Student: How does this 93-residue minibinder sit on its target, ribose-phosphate diphosphokinase from Rickettsia?

Target: MKILAGSSNKLLASRLAIALNIKYIEPRITYFNDSEIKVEIQESFHNEDIIIVQSTSKPVNDRLIELFLLVDAAKKAGANRIILVMPYFGYARQDNINSQNIIPAKLIADFLEKLGVNHVITIDLHSDKIEKFFNIPVSKS

Starting design: MFKIKFVGSGKSDKKYQAKVEEILTVIKIAIKLLKYLKKNDGDDDEFDFKELEFYPPDDKKVILVIINNDGSINKKIIKIDDVLEYPAKLFKQ

Backbone model:
């Protein structure tokens, strides 16, 4: 079991690695000139459980795309289960249905599940609203 | 069902209170992760206790109160700088 730190909350990721007594991993995250994000994991996970720590705070869209790339990279590195620690969910306020439209928060949750996230942990006091968007387990702190 | 409570004294320094809350948030997440991972390993009874309470009586220490399933109570005094290591000790992997 290993911690994979997203760029938005490395302190939380490092503190969780201490609390769990497990390896802390920082991926290589770079940007192309057009602002495309490149994520590289320089380690094989050998069917291990991976805990990804990423807050989708400002800049929300970049943090979210980074998260998607982290999940995909972890699966391709051989992750067994992926647990997402997401302290802040940037699209959670867009939970209102107007007519029949898909709520953006639901779309993002579906993408995370499709990519291979097995469990979500959040810190937000209002996290009851986001729990309904996931078909996978969501734990609140 | 497992419960985690965080109990404050109320009128402590705001910087200290914020530090304690950050650390306790990490502990909550760590315990939930360990519970989730242990449950999926078929170890549903890994908790001999039903409740953990954290009392920060000052800016250096946390009193951990363990309420066991049989109703007995254990107390530990932990330095606040060491409390992050405690979740792993609960599960003894």
């Amino acid at each position: 079991m290993k911690i994979l730190a997203g760029s938005s909350n490395k302190l939380l990721a490092s503190r969780l690695a201490i609390a769990l007594n497990i390896k802390y991993i920082e991926p290589r995250i770079t940007y192309f000139n057009d602002s495309e994000i490149k994520v590289e994991i320089q380690e094989s996970f050998h069917n291990e459980d991976i805990i990804i720590v990423q807050s989708t705070s400002k800049p929300v869209n970049d943090r979210l795309i980074e998260l998607f790339l982290l999940v995909d990279a972890a699966k391709k590195a051989g992750a067994n289960r992926i647990i997402l620690v997401m302290p802040y969910f940037g699209y959670a306020r867009q939970d209102n249905i107007n007519s029949q439209n898909i709520i953006p928060a639901k779309l993002i949750a579906d993408f995370l599940e499709k990519l291979g996230v097995n469990h979500v942990i959040t810190i937000d006091l209002h996290s009851d609203k986001i729990e309904k968007f996931f078909n996978i387990p969501v734990s609140k702190s | 069902m497992f419960k985690i409570k965080f109990v404050g004294s109320g009128k402590s320094d705001k910087k200290y209170q914020a530090k304690v809350e950050e650390i306790l948030t990490v502990i909550k997440i760590a315990i939930k992760l360990l519970k989730y991972l242990k449950k999926n390993d078929g170890d549903d009874d890994e908790f001999d206790f039903k409740e953990l309470e954290f009392y920060p009586p000052d800016d250096k220490k946390v009193i951990l109160v363990i309420i066991n399933n049989d109703g007995s109570i254990n107390k530990k005094i932990i330095k606040i700088d060491d409390v992050l290591e405690y979740p792993a000790k609960l599960f003894k992997q």

Tutor: Every structure and binding effect here is computed, not measured. The binder lays its first helix along a hydrophobic patch. At the centre, its I29 touches target L12, L16, V85, I121 and I123, and its L33 touches target L20, I51, I83 and I121. Its E22 forms a salt bridge with target R15, and its second helix adds contacts through L84 and A88. From here on, residues are the binder's unless marked as the target's.

Student: Tell me whether the first trial, K28L with L34M, gains or loses affinity.

Tutor: It loses predicted affinity. Position 28 still touches target S141, and position 34 target L20, but N40 leaves target R81. The contacts change too little to explain the loss clearly.

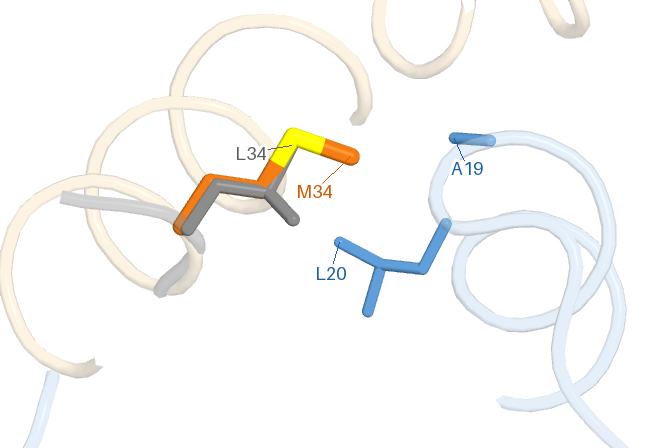
L34M beside target A19 and L20, with the old side chain gray, the new one orange and target residues blue. Here and below, any dashes link polar atoms that lie close in one sampled model; some don't hold up in repeat predictions, and the text doesn't count them.

Student: Does L33Y with L84K improve recognition of the target?

Tutor: No, predicted recognition is far worse, and the binder has no reliable placement. Tyrosine probably fits poorly in the hydrophobic site of L33, while lysine puts a positive charge where L84 lay against the positive target R15.

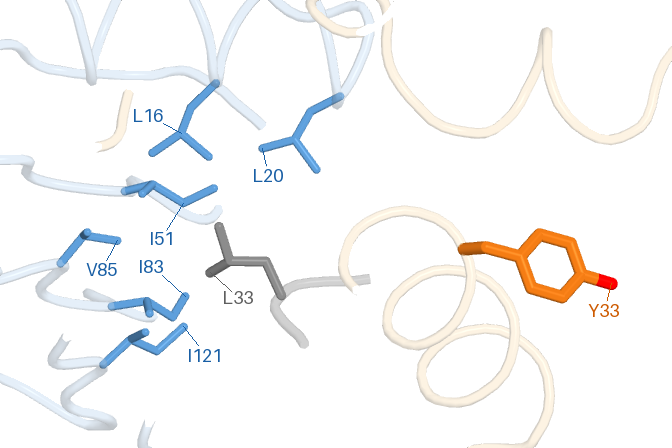
L33Y laid onto the earlier pose, among target L20, I51, I83 and I121.

Student: L34N with E85D: good idea or bad idea for binding?

Tutor: Bad idea; predicted binding drops, and the pose is uncertain. L34 covered target L20, whereas E85, on the second helix, only grazed target I18. That makes the polar asparagine the likelier cause.

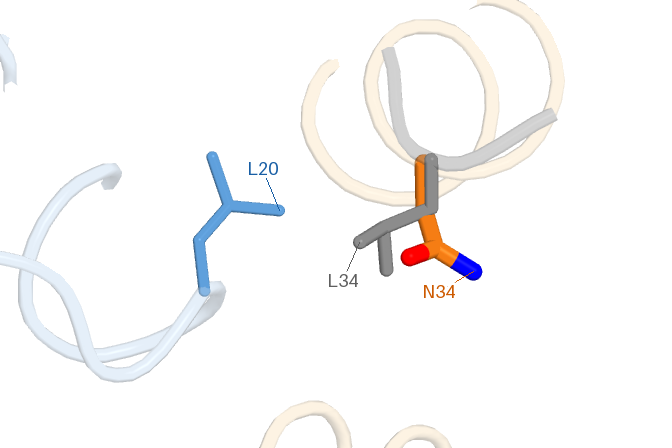
L34N beside target L20.

Student: Does V26F with L33M bring stronger binding than the best design so far?

Tutor: No, modelled binding weakens greatly, with no dependable pose. V26 fitted against target R15 and L16, where a phenyl ring may lack room. Methionine keeps position 33 hydrophobic but changes its shape, so either could contribute.

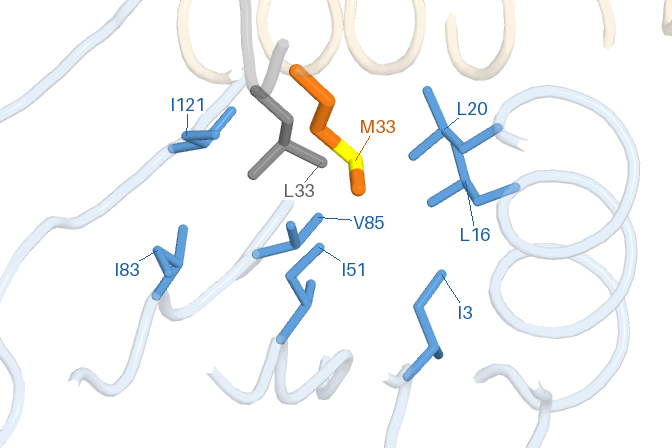
L33M among target L20, I51, I83 and I121.

Student: Is binding lower or higher after E22D, V26L and Y36F?

Tutor: Much lower in the prediction, and the placement is unclear. Shorter aspartate may not reach target R15, and leucine may crowd position 26. Phenylalanine removes the hydroxyl from the ring that rested on target I83 and H119.

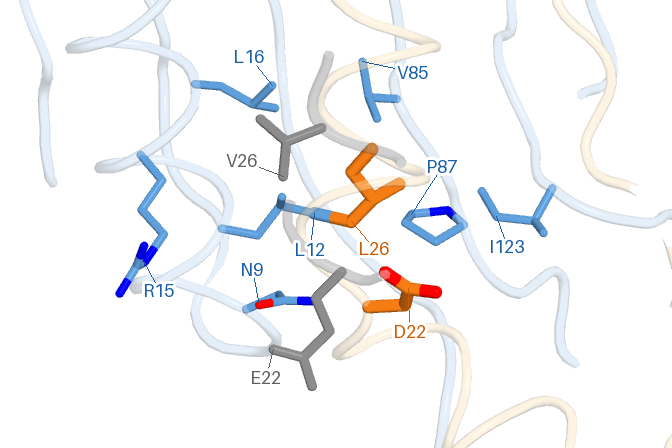
V26L and E22D near target L12, R15 and L16.

Student: Does L33A with Y36F strengthen binding?

Tutor: No, binding is predicted to get much weaker, and no trustworthy pose emerges. Alanine probably leaves a hollow where L33 met four hydrophobic target side chains, though the share of Y36F is unknown.

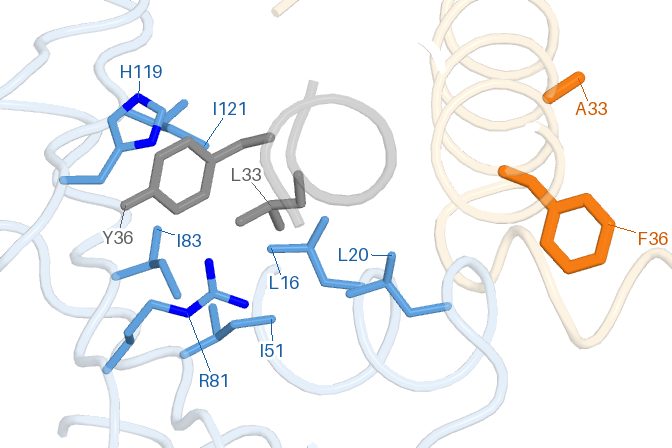
L33A and Y36F laid onto the earlier pose, near target I51, I83, H119 and I121.

Student: Tell me whether the variant with E22R, K28R and I29V gains or loses affinity.

Tutor: It loses a great deal of predicted affinity, and its pose is unresolved. E22R turns the partner of target R15 into a like charge, and I29V shortens a central side chain. Both look more disruptive than K28R, which keeps its charge.

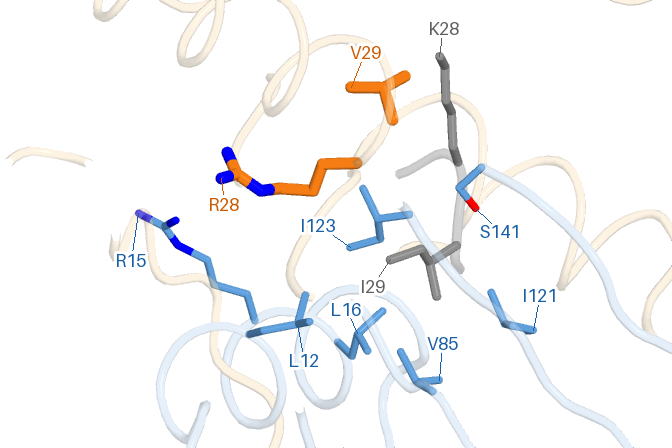
I29V and K28R laid onto the earlier pose, near target L16, V85, I123 and S141.

Student: Does L33W with Y36V confer improved recognition?

Tutor: No, computed recognition worsens sharply, without a credible pose. Tryptophan may overfill the space between target L20, I51, I83 and I121, while valine may fall short of target H119, which the tyrosine reached.

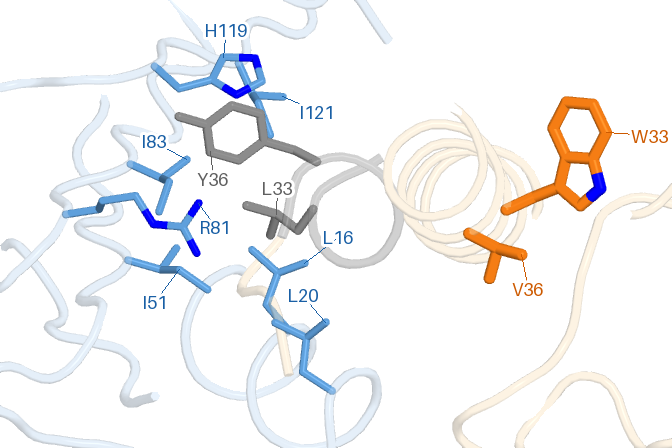
L33W and Y36V laid onto the earlier pose, near target L20, I83 and H119.

Student: A30Y with Y36F: good idea or bad idea?

Tutor: Bad idea; expected binding falls steeply, and the binder cannot be placed with confidence. A30 sat against target L20, probably too close to admit a tyrosine. Y36F again comes with another replacement, so its own effect stays unknown.

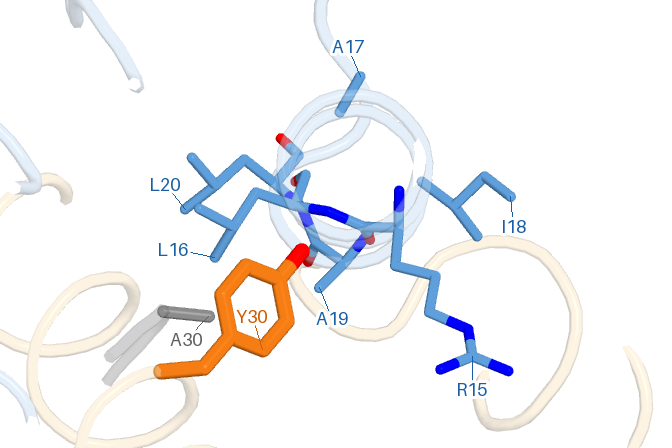
A30Y laid onto the earlier pose, against target L16, A19 and L20.

Student: Do K28R, I29Q and K32E bring stronger binding than the best design so far?

Tutor: No, predicted binding is far weaker, and the new contacts are uncertain. Glutamine would bury a polar amide in the hydrophobic site of I29, a likely cost. K32E also reverses the charge of a residue that hydrogen-bonded to the backbone of target K140.

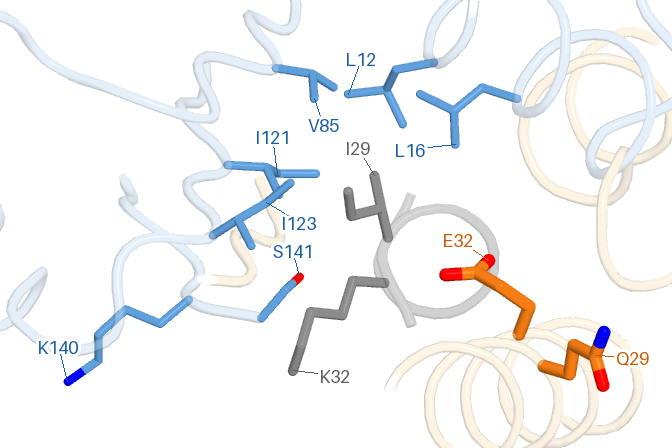
I29Q and K32E laid onto the earlier pose, near target L16, V85, I121 and K140.

Student: Is binding lower or higher after L33I and A88S?

Tutor: Neither; it is predicted to be essentially the same. I33 touches the same four target residues as leucine, suggesting that a branched hydrophobe of this size suits the site. S88 keeps the backbone hydrogen bond to target A19 but loses target L20. The starting design remains the best design so far.

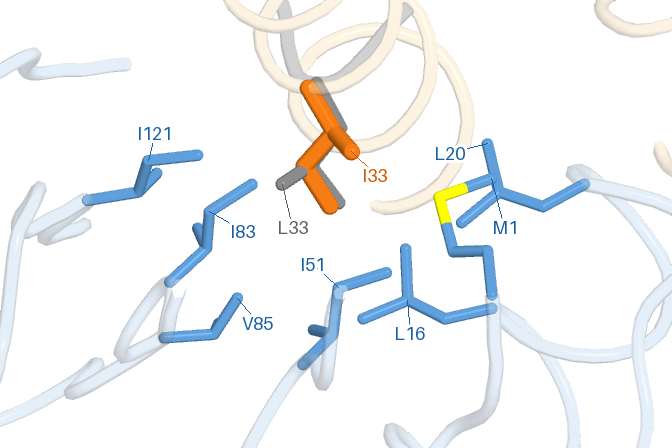
L33I among target L20, I51, I83 and I121.

Student: Do F2V, K32L and E46P strengthen binding?

Tutor: Yes, they strengthen predicted binding, and all three carry forward in the new best design so far. Position 32 gives up its hydrogen bond and packing with target K140 but still touches target S141. Leucine may suit the rim of a hydrophobic patch better than lysine. Loop positions 2 and 46 make no lasting target contact before or after, but could affect the binder's fold, so no single replacement earns the credit.

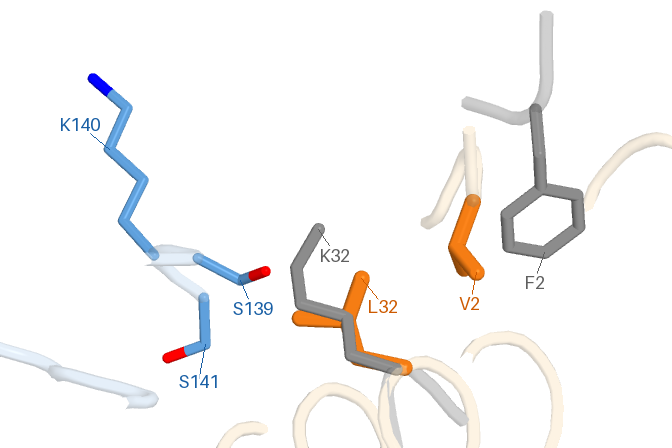
K32L and F2V, with target S139, K140 and S141.

Student: Tell me whether adding T25Y and N40Y gains or loses affinity.

Tutor: It loses predicted affinity heavily. Y25 keeps threonine's contact with target I123 and adds target L12. Y40 rests on target R81, which N40 only brushed, and hydrogen-bonds to target H119. These gains do not explain the result: more contact need not mean a better design.

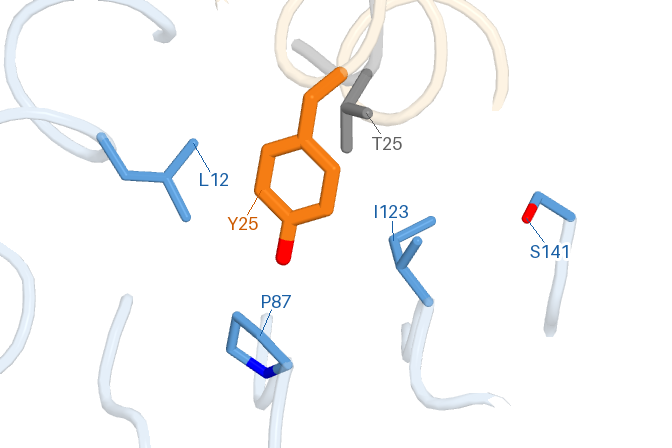
T25Y near target L12, P87, I123 and S141.

Student: Do V26S, L84Y and A88N improve recognition?

Tutor: No, modelled recognition is much worse. Y84 adds a hydrogen bond to target R15, but S26 only skims target R15 and L16, where valine packed. N88 loses the backbone bond to target A19, A30 leaves target L20, and L33 leaves target I83. The new bond probably cannot repay the looser fit.

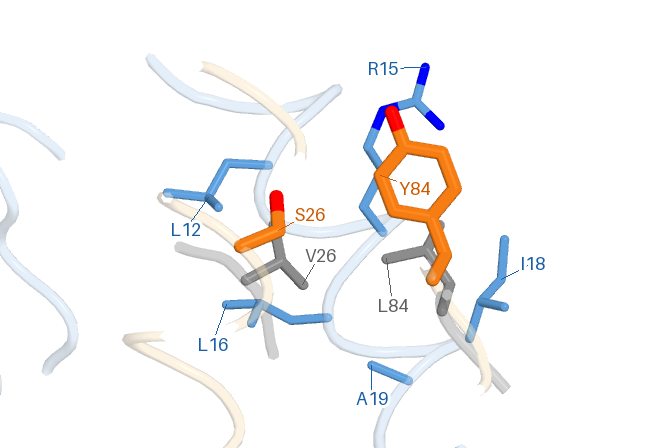
V26S and L84Y near target R15, L16 and A19.

Student: F47L, Y55T and D59G: good idea or bad idea for binding?

Tutor: Bad idea; predicted binding drops a long way. Positions 47 and 59 lie in loops and 55 in the second strand, none in steady contact with the target before or after. The interface offers no explanation; perhaps losing two aromatic rings and adding a flexible glycine unsettles the fold.

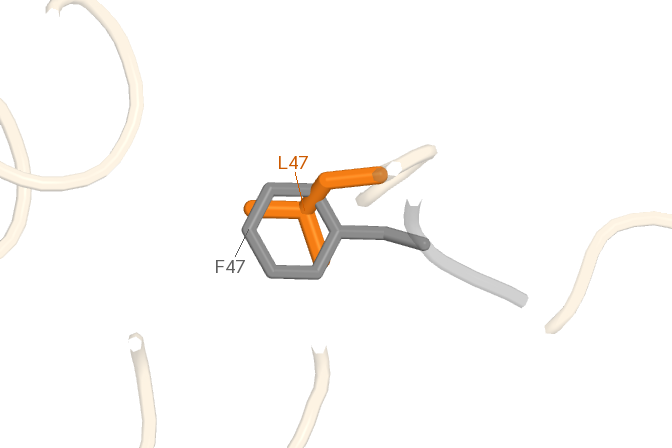
F47L, with no target residue close enough to draw.

Student: Does L34Q with L37F bring stronger binding than the best design so far?

Tutor: No, computed binding weakens greatly, and the pose shifts. Q34 loses target L20, while position 37 moves from target M1 and D49 to target L12, P87 and I123. T25 loses target I123 too. The two leucines may help keep the helix in register.

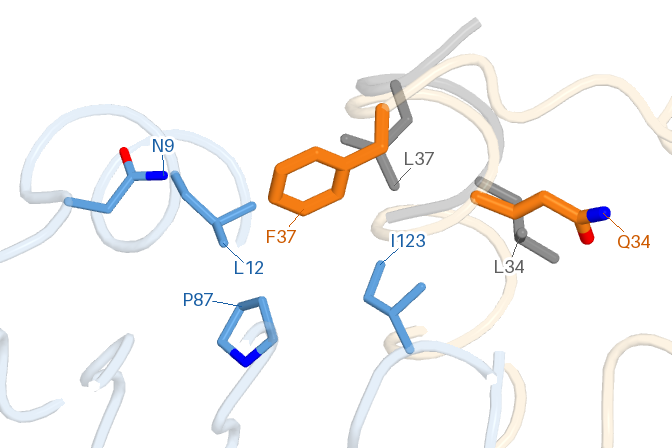
L37F and L34Q near target L12, P87 and I123, with the old binder laid onto the new pose.

Student: Is binding lower or higher after T25I, L33I and Y55T?

Tutor: Far lower, by prediction. I25 barely reaches target I123, where threonine packed, and I33 loses target L16 but keeps its other partners. Position 55 stays off the interface. Since L33I was tolerated earlier, suspicion falls on T25I or the recurring Y55T, though neither is tested alone.

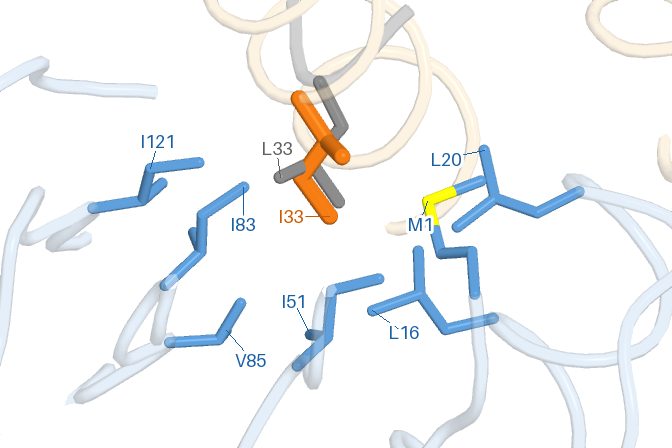
L33I among target L16, L20, I51, I83 and I121.

Student: Does I4V with P87V strengthen binding?

Tutor: Yes, predicted binding strengthens, and both carry forward in the best design so far. Position 4, in the first strand, has no steady target contact either way. V87 loses proline's contact with target A19, and A88 now packs there instead of hydrogen-bonding. D41 loses a salt bridge to target R81, but I29 gains target L12 and L33 gains target V85. Removing proline from the second helix may let the central residues settle better, though I4V could contribute.

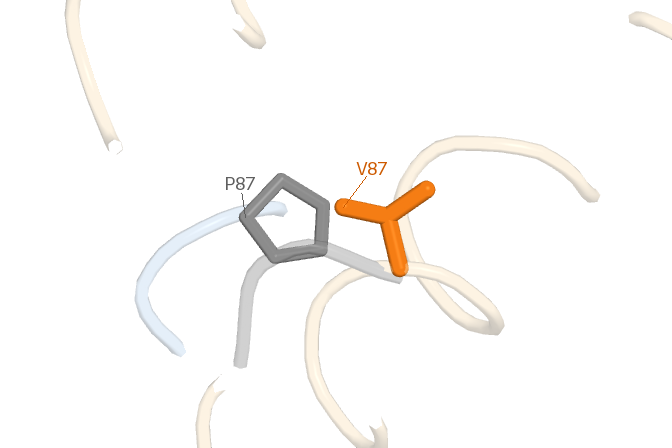
P87V, with the old binder laid onto the new pose and no target residue close enough to draw.

Student: Tell me whether E22L with F91L gains or loses affinity.

Tutor: It loses predicted affinity. L22 trades the salt bridge with target R15 for packing on target L11 and L12, and L33 loses target V85. Position 91, on the second helix, only grazes target A19 either way, so the lost charge pair is the likelier cause.

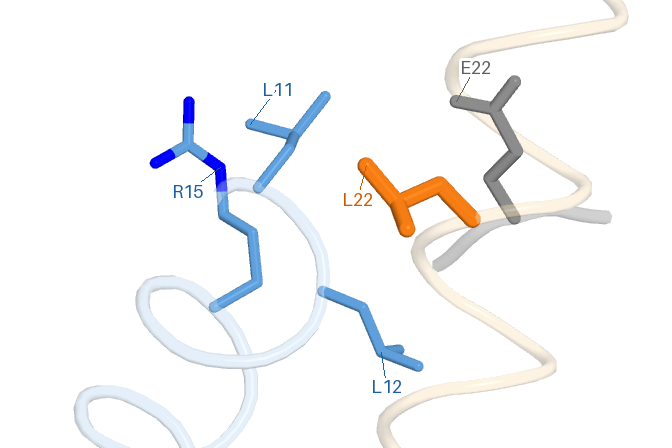
E22L near target L11, L12 and R15.

Student: Which design is best overall?

Tutor: The one carrying F2V, I4V, K32L, E46P and P87V. It is predicted to bind far better than the start, with a confidently modelled interface.

Final design: MVKVKFVGSGKSDKKYQAKVEEILTVIKIAILLLKYLKKNDGDDDPFDFKELEFYPPDDKKVILVIINNDGSINKKIIKIDDVLEYVAKLFKQ

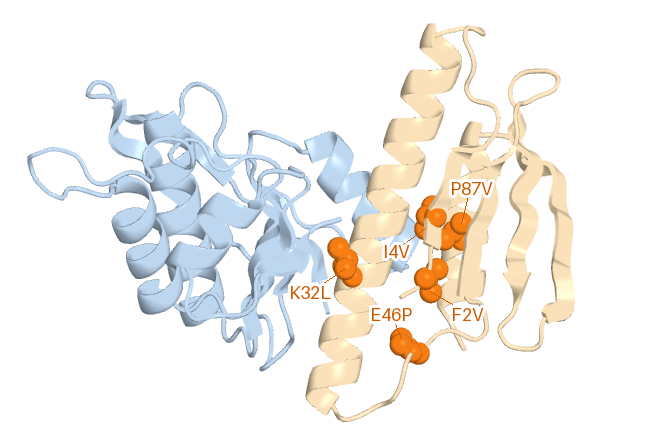
The final complex, with the target pale blue, the binder pale orange and side chains that differ from the start as orange spheres.

Student: What does this target want from a binder?

Tutor: The predictions favor a helix with medium-sized, branched hydrophobic residues at its centre: I29 against target L12, L16, V85, I121 and I123, and leucine, or perhaps isoleucine, at 33 against target I51, I83, V85 and I121. Alongside, they favor compact residues, with T25 on target I123, V26 on target R15 and L16, and A30 on target L20.

Around the rim, they favor leucine at 32 by target I121, S139 and S141, at 34 on target L20, and at 37 by target M1 and D49, with Y36 on target H119. E22 supplies a negative partner for target R15, while L84 and A88 on the second helix rest on target R15 and A19.

They disfavor variants that put aromatic rings at the compact positions, make 33 much larger or smaller, place polar residues at 26, 29 or 34, or remove the glutamate at 22. Positions away from the target also matter, possibly through the fold. Since every trial combines replacements, each preference at a single position remains an inference.